Designing a minibinder for a cyanobacterial DUF4242 protein

How can a small protein grip a surface made mostly of β-strands? Strand edges offer backbone hydrogen bonds that demand close alignment, while the face between them mixes greasy side chains with charged ones that are costly to strip of water. This site, on a DUF4242 domain-containing protein from Cyanobacteriota, poses both problems.

The target sequence, possibly one domain of the protein, is: MVHVVIEATYNPPLNDETMEALEKKITPCLKARNLIWIRSLISRDGRRSVCEYKAADTETVREVYRQIGINVKSAWVAEIVSPD

The starting 69-residue minibinder is: GITVEAGNFYDISQSPPVPEFVLIVEKGDKKILVVPRAPADARGADPLEDILKYPEARELLEKVLKRLQ

Predicted complex (target, then binder):
Amino acid sequence: MVHVVIEATYNPPLNDETMEALEKKITPCLKARNLIWIRSLISRDGRRSVCEYKAADTETVREVYRQIGINVKSAWVAEIVSPD
Amino acid sequence: GITVEAGNFYDISQSPPVPEFVLIVEKGDKKILVVPRAPADARGADPLEDILKYPEARELLEKVLKRLQ
């Protein structure tokens, strides 16, 4: 499995209610494809997300986002740099 | 050339959600997600110029840029 980063956009912007609804919709799709959710970073204005998964490839993650209707800006196999 | 996209985000995989700086660095076909620590006083810093005032973000970005040279 590889570490995938996927960037998405939201119009209208996400709020607490729509974020919770989205989580409920995405969770079974992740399980069905054996994706492992690592982290979700949401912009303060709710218009962008950067999420991380362990998955077979980037297309598997794109398929989940397509199925639930999230607009994908980009997806790539991660190089991630964080503090030690 | 190198492009850097930046923003102030929050990590919803934590409870309560935690503010994070997010930098996306791209050179050619390489793309790197850089997630520096956002100190407590960094609330609201959003454009790249403001985020780079914080040494935690600047130092980590500089490390990444050297790696891409």

Every structure and binding outcome here is computed, not measured.

In the starting model, the binder's first strand and the following loop form backbone hydrogen bonds with target Ser40, Ile42 and Arg44. Its third strand and the next loop do likewise with target Glu79 and Val81. Each design mutates the baseline, meaning the best binder so far.

What happens with Leu33→Val and Val34→Phe in the third strand? Leu33 rests against target Val5, Val50 and Ile80 and pairs its backbone with target Glu79 and Val81, while Val34 only grazes that Val81. Predicted binding is much weaker, and the binder cannot be placed reliably. Valine may underfill the hydrophobic patch, or phenylalanine may crowd its surroundings; the two effects cannot be separated.

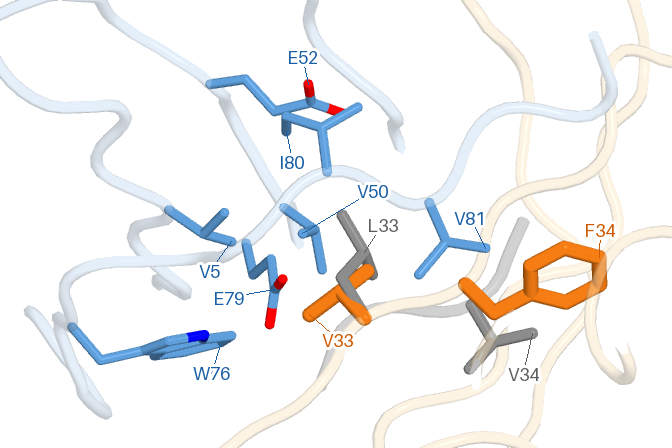
Leu33→Val and Val34→Phe near target Val5, Val50, Ile80 and Val81, with old side chains gray, new ones orange and target residues blue. Here and below, any dashes link polar atoms that lie close in one sampled model; the description keeps to bonds found in a majority of the models.

How do Tyr10→Val and Arg37→Leu fare? Tyr10, in the first strand, pairs its backbone with target Ile42 and leans on target Arg44; Arg37, in a loop, meets target Pro83. The modelled interaction gets far weaker. Val10 keeps the tyrosine's contacts, but Leu37 has no lasting partner, and the binder loses contacts with target Trp76 and Glu79. Loosening around the third strand may be responsible, through either mutation.

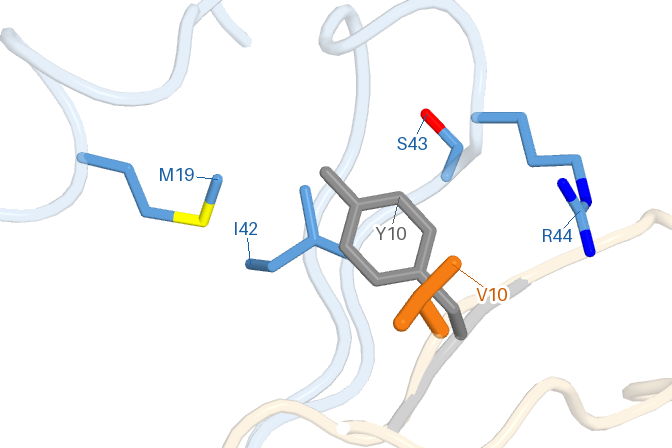
Tyr10→Val beside target Met19, Ile42, Ser43 and Arg44.

What about Ile32→Lys with Arg37→Ile? Ile32, in the third strand, lies against target Glu79, and Arg37 against target Pro83. The pair is predicted to be strongly deleterious. No trustworthy bound arrangement emerges, so contacts cannot explain the result. Any attraction between lysine and the nearby glutamate seems insufficient to offset the changes.

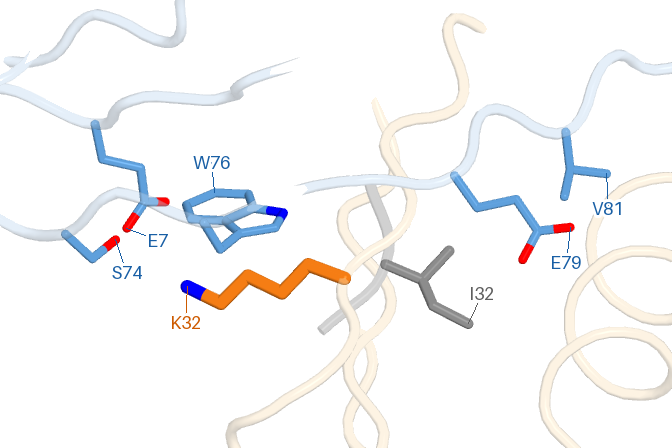
Ile32→Lys with target Trp76, Glu79 and Val81.

Does Asp11→Glu make a difference? This first-strand aspartate sits against target Arg39 and Leu41. The design is predicted to bind much more weakly. Glu11 touches the same residues and carries the same charge, leaving no obvious cause, though its extra methylene may position the carboxylate less favorably.

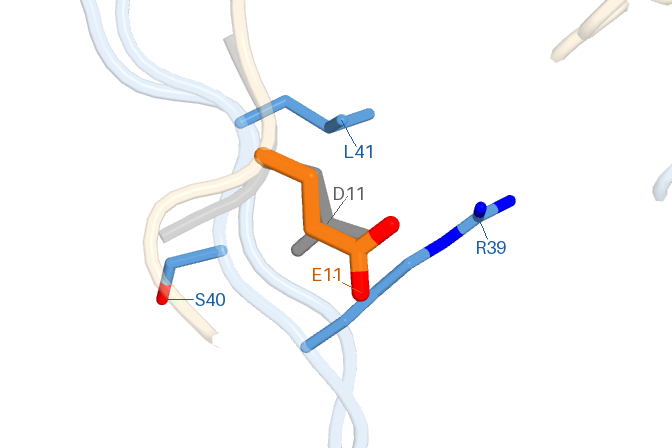
Asp11→Glu next to target Arg39, Ser40 and Leu41.

What follows from Glu5→Leu and Gly44→Ala? Glu5, in the first strand, forms salt bridges with target Arg48 and Lys73, though it also lies near the like-charged target Glu7. The binder's loop residue Gly44 brushes target Arg44. The predicted effect is negative. Neither replacement holds a steady contact, and a backbone hydrogen bond to target Arg44 disappears at binder Asn8 as one appears at binder Ala42. Losing the salt bridges plausibly outweighs relieving the repulsion.

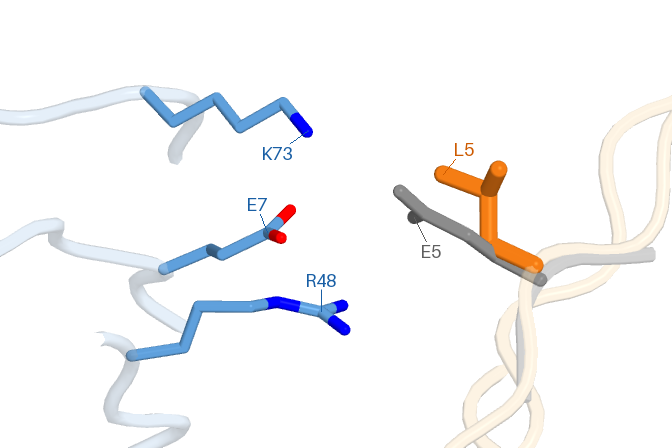
Glu5→Leu with target Glu7, Arg48 and Lys73.

And Ser13→Leu together with Arg67→His? Ser13, in a loop, touches target Trp37, while Arg67, in the second helix, just reaches target Glu79 and Val81. Predicted binding is weaker. Leu13 adds contact with target Arg39, but binder Leu33 loses its backbone bonds to target Glu79 and Val81, which probably matter more than the added packing.

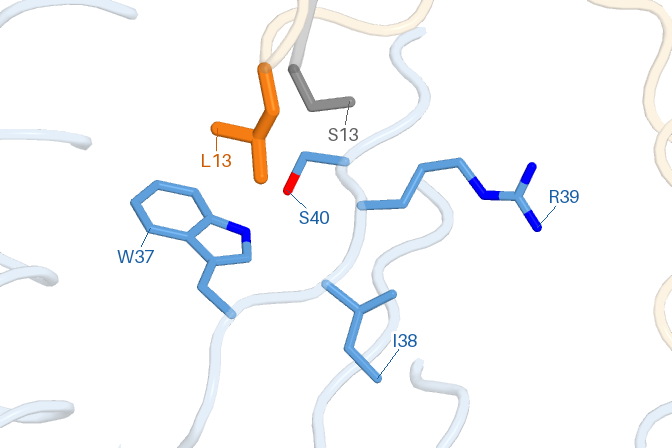
Ser13→Leu beside target Trp37, Ile38, Arg39 and Ser40.

What does Tyr10→Leu do? In the baseline, still the starting design, Tyr10 bonds to the backbone of target Ile42 and rests on target Arg44. This design is predicted to bind more tightly and becomes the baseline. Leu10 preserves both contacts, and binder Ser13 gains a hydrogen bond to the backbone of target Ser40. Leucine may supply enough nonpolar surface while letting the adjoining loop settle better than the bulkier ring does.

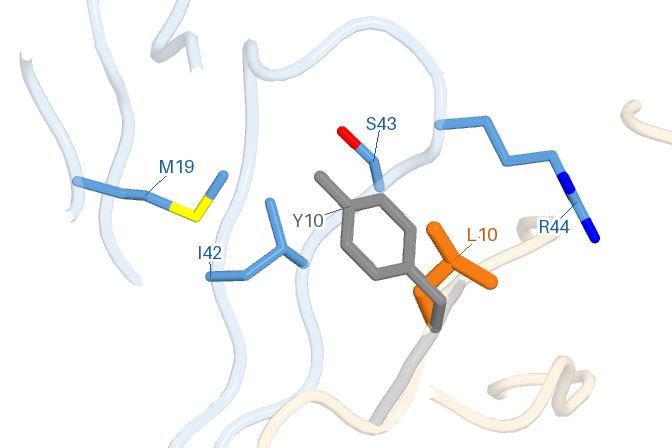
Tyr10→Leu beside target Met19, Ile42, Ser43 and Arg44.

How does the first strand respond to Glu5→Pro and Asn8→Leu? Glu5 bridges to target Arg48 and Lys73, and Asn8 both touches and hydrogen-bonds to target Arg44. The modelled interaction gets much weaker. Pro5 still touches target Arg48, and Leu8 target Arg44, but the salt bridges and hydrogen bonds vanish, as does the new bond from binder Ser13. Lost polar pairing is a likely cause, and proline, lacking a backbone NH, may also distort the strand.

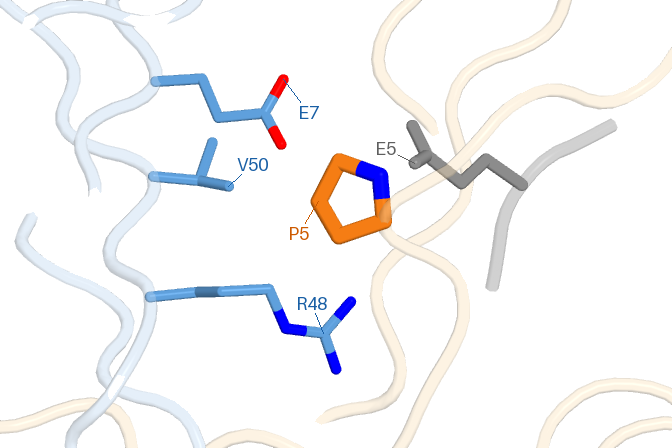
Glu5→Pro near target Glu7, Arg48 and Val50, with the old binder laid onto the new pose.

What comes of Val34→Ile and Gly44→Asp? Val34 skims target Val81, and Gly44 now has no consistent contact. The pair is predicted to be beneficial, and both mutations enter the baseline. Ile34 settles against target Val81, Asp44 against target Arg44, and binder Glu56 against target Pro83, although some contact with target Glu52 and Arg39 is lost. Extra hydrophobic bulk and an acid near an arginine could each contribute.

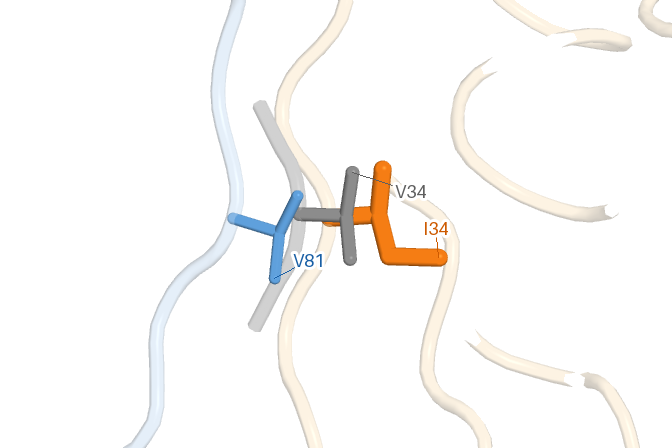
Val34→Ile next to target Val81.

Does Pro19→Ala matter? Pro19, in the second strand, makes only glancing contact with target Arg44. The predicted effect is strongly negative. Ala19 is equally peripheral, but contacts shift elsewhere: binder Phe9 leaves target Ser49, while binder Lys31 gains a salt bridge with target Glu7. These shifts hardly explain the loss; perhaps proline's rigidity helps shape the binder.

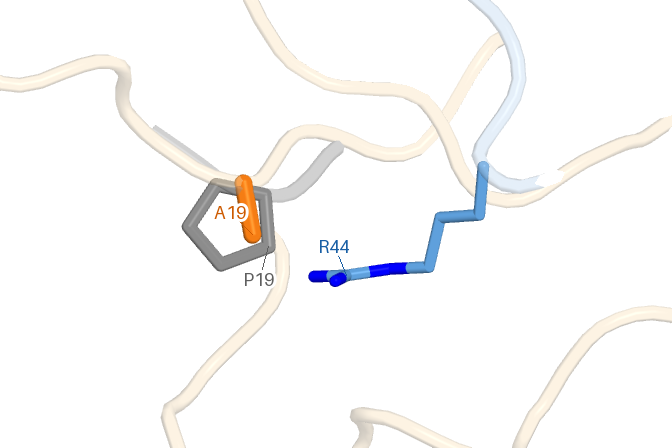
Pro19→Ala with target Arg44.

What is the effect of Glu56→Leu? Glu56 reaches from the second helix to target Pro83. The design is predicted to bind more weakly. Leu56 still meets the proline, but binder Glu20 loses a salt bridge with target Arg39. A greasier side chain apparently offers no advantage here, and the cost may be indirect.

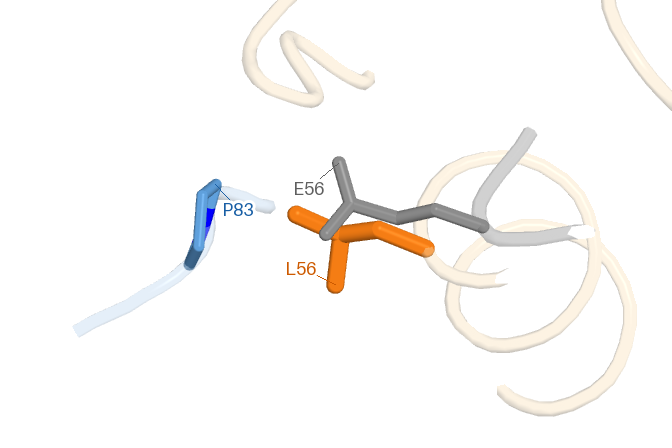
Glu56→Leu beside target Pro83.

What if Asp11→Ser is combined with Leu33→Ser? Asp11 contacts target Arg39 and Leu41, and Leu33 covers target Val5, Val50 and Ile80. Predicted binding is far weaker, with no dependable placement of the binder. A small polar serine seems poorly suited to that hydrophobic patch, although losing the aspartate could also be responsible.

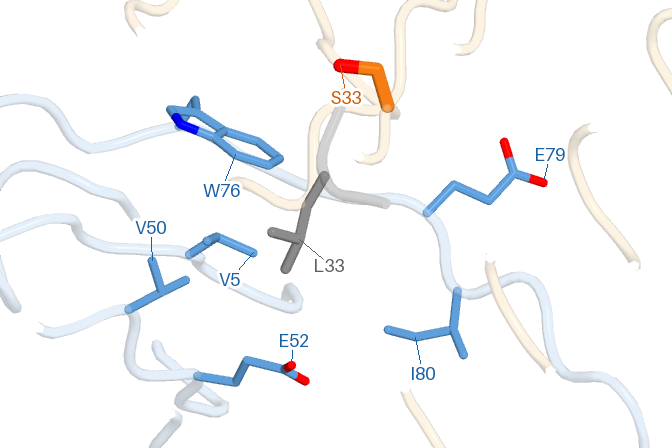
Leu33→Ser near target Val5, Val50 and Ile80.

How does Asp11→Tyr compare with the baseline? The aspartate again starts against target Arg39 and Leu41. The mutation is predicted to be highly deleterious. Tyr11 retains both neighbors, while binder Val35 trades target Leu41 for target Ser82. Since glutamate also fares badly, the position seems to favor a short acid beside the arginine.

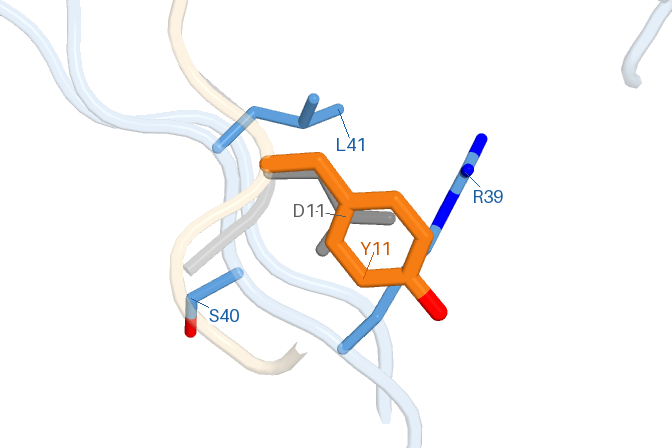
Asp11→Tyr next to target Arg39, Ser40 and Leu41.

Where do Leu10→Tyr and Asp46→Asn lead? Leu10 engages target Ile42 and Arg44, and Asp46, in a loop, lightly touches target Arg48. The modelled interaction gets weaker. Tyr10 keeps the leucine's contacts, Asn46 has no stable partner, and the bridge from binder Glu20 to target Arg39 disappears. This fits the earlier preference for leucine, though removing a negative charge may contribute.

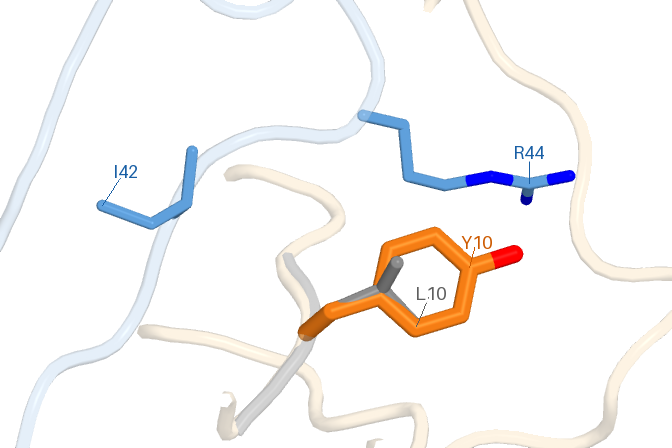
Leu10→Tyr with target Ile42 and Arg44.

What does Glu56→Ala bring? The glutamate lies against target Pro83. The predicted effect is negative. Ala56 makes no lasting contact, and binder Arg37 also leaves the proline. Alanine is probably too short, but since leucine reaches and still does worse than glutamate, polarity may count alongside length.

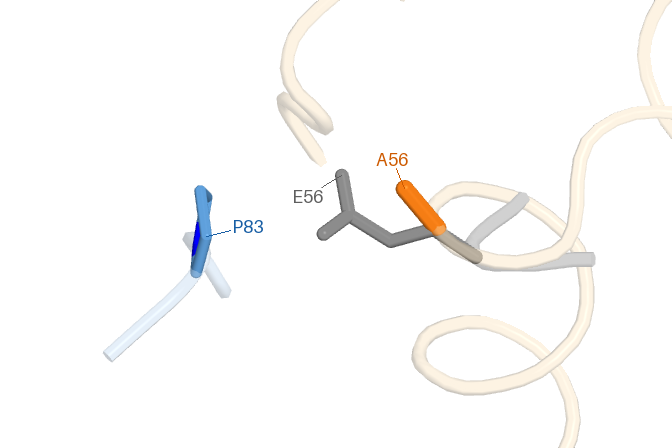
Glu56→Ala beside target Pro83.

Does exchanging positive side chains, Lys30→Arg, change anything? Lys30, in the third strand, has no persistent target contact. Predicted binding is stronger, and the mutation joins the baseline. Arg30 forms a salt bridge with target Glu79, while binder Ile34 loses its packing against target Val81. Arginine's longer reach and broad guanidinium group probably engage the carboxylate more readily.

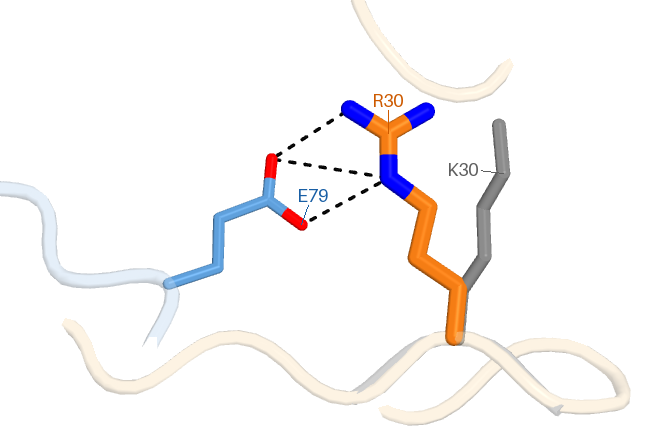
Lys30→Arg with target Glu79.

How does Pro36→Thr turn out? Pro36, in the loop after the third strand, only brushes target Pro83. The design is predicted to bind more weakly. Thr36 remains marginal, and despite some new packing elsewhere, binder Asn8 and Ser13 lose hydrogen bonds and binder Arg37 leaves target Pro83. A more flexible loop may position the interface less precisely.

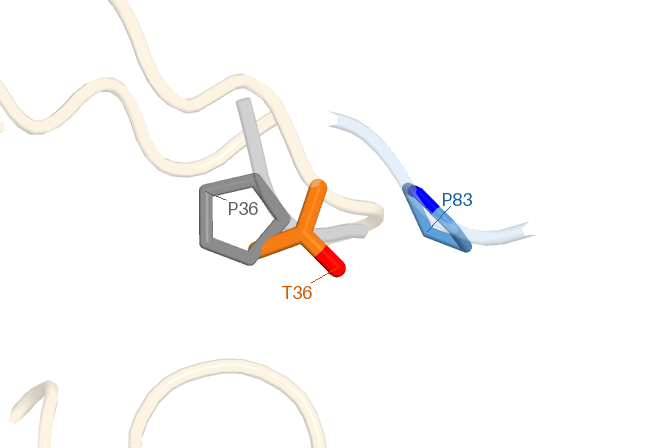
Pro36→Thr near target Pro83.

Which design is best overall? It carries Tyr10→Leu, Lys30→Arg, Val34→Ile and Gly44→Asp, has a confidently modelled interface, and is predicted to bind much more tightly than the start.

Its sequence is: GITVEAGNFLDISQSPPVPEFVLIVEKGDRKILIVPRAPADARDADPLEDILKYPEARELLEKVLKRLQ

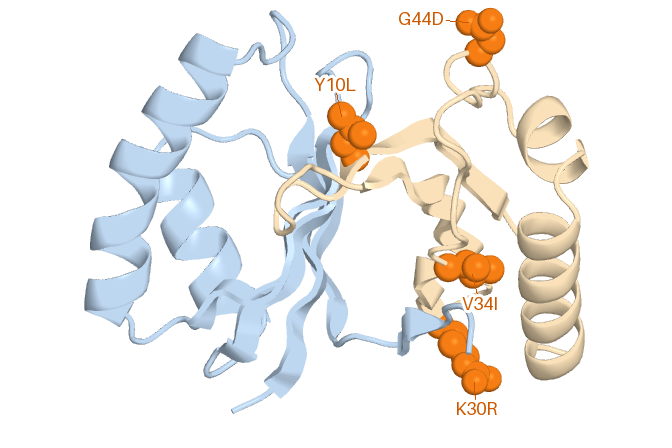
The whole final complex, with the target pale blue, the binder pale orange and side chains that differ from the start as orange spheres.

What does this target want from a binder? The predictions favor backbone pairing along two target stretches, Ser40 to Arg44 and Glu79 to Val81, backed by hydrophobic side chains. Binder Phe9, Ile12 and Leu33 supply much of that packing, though none is tested alone, and leucine is preferred to tyrosine at binder position 10. Around this core, the models favor complementary charges: binder Glu5 at target Arg48 and Lys73, the binder's short Asp11 and its Glu20 near target Arg39, and binder Arg30 at target Glu79. Binder Glu56 suits the spot beside target Pro83, while binder Ile34 and Asp44 are supported only as a pair.

On the binder, the predictions argue against enlarging Asp11, making Glu56 nonpolar, or replacing Pro19 or Pro36 despite their minimal contact. Less certainly, because the mutations come in pairs, they also disfavor shrinking Leu33 or exchanging Glu5, Asn8 or Arg37 for nonpolar residues.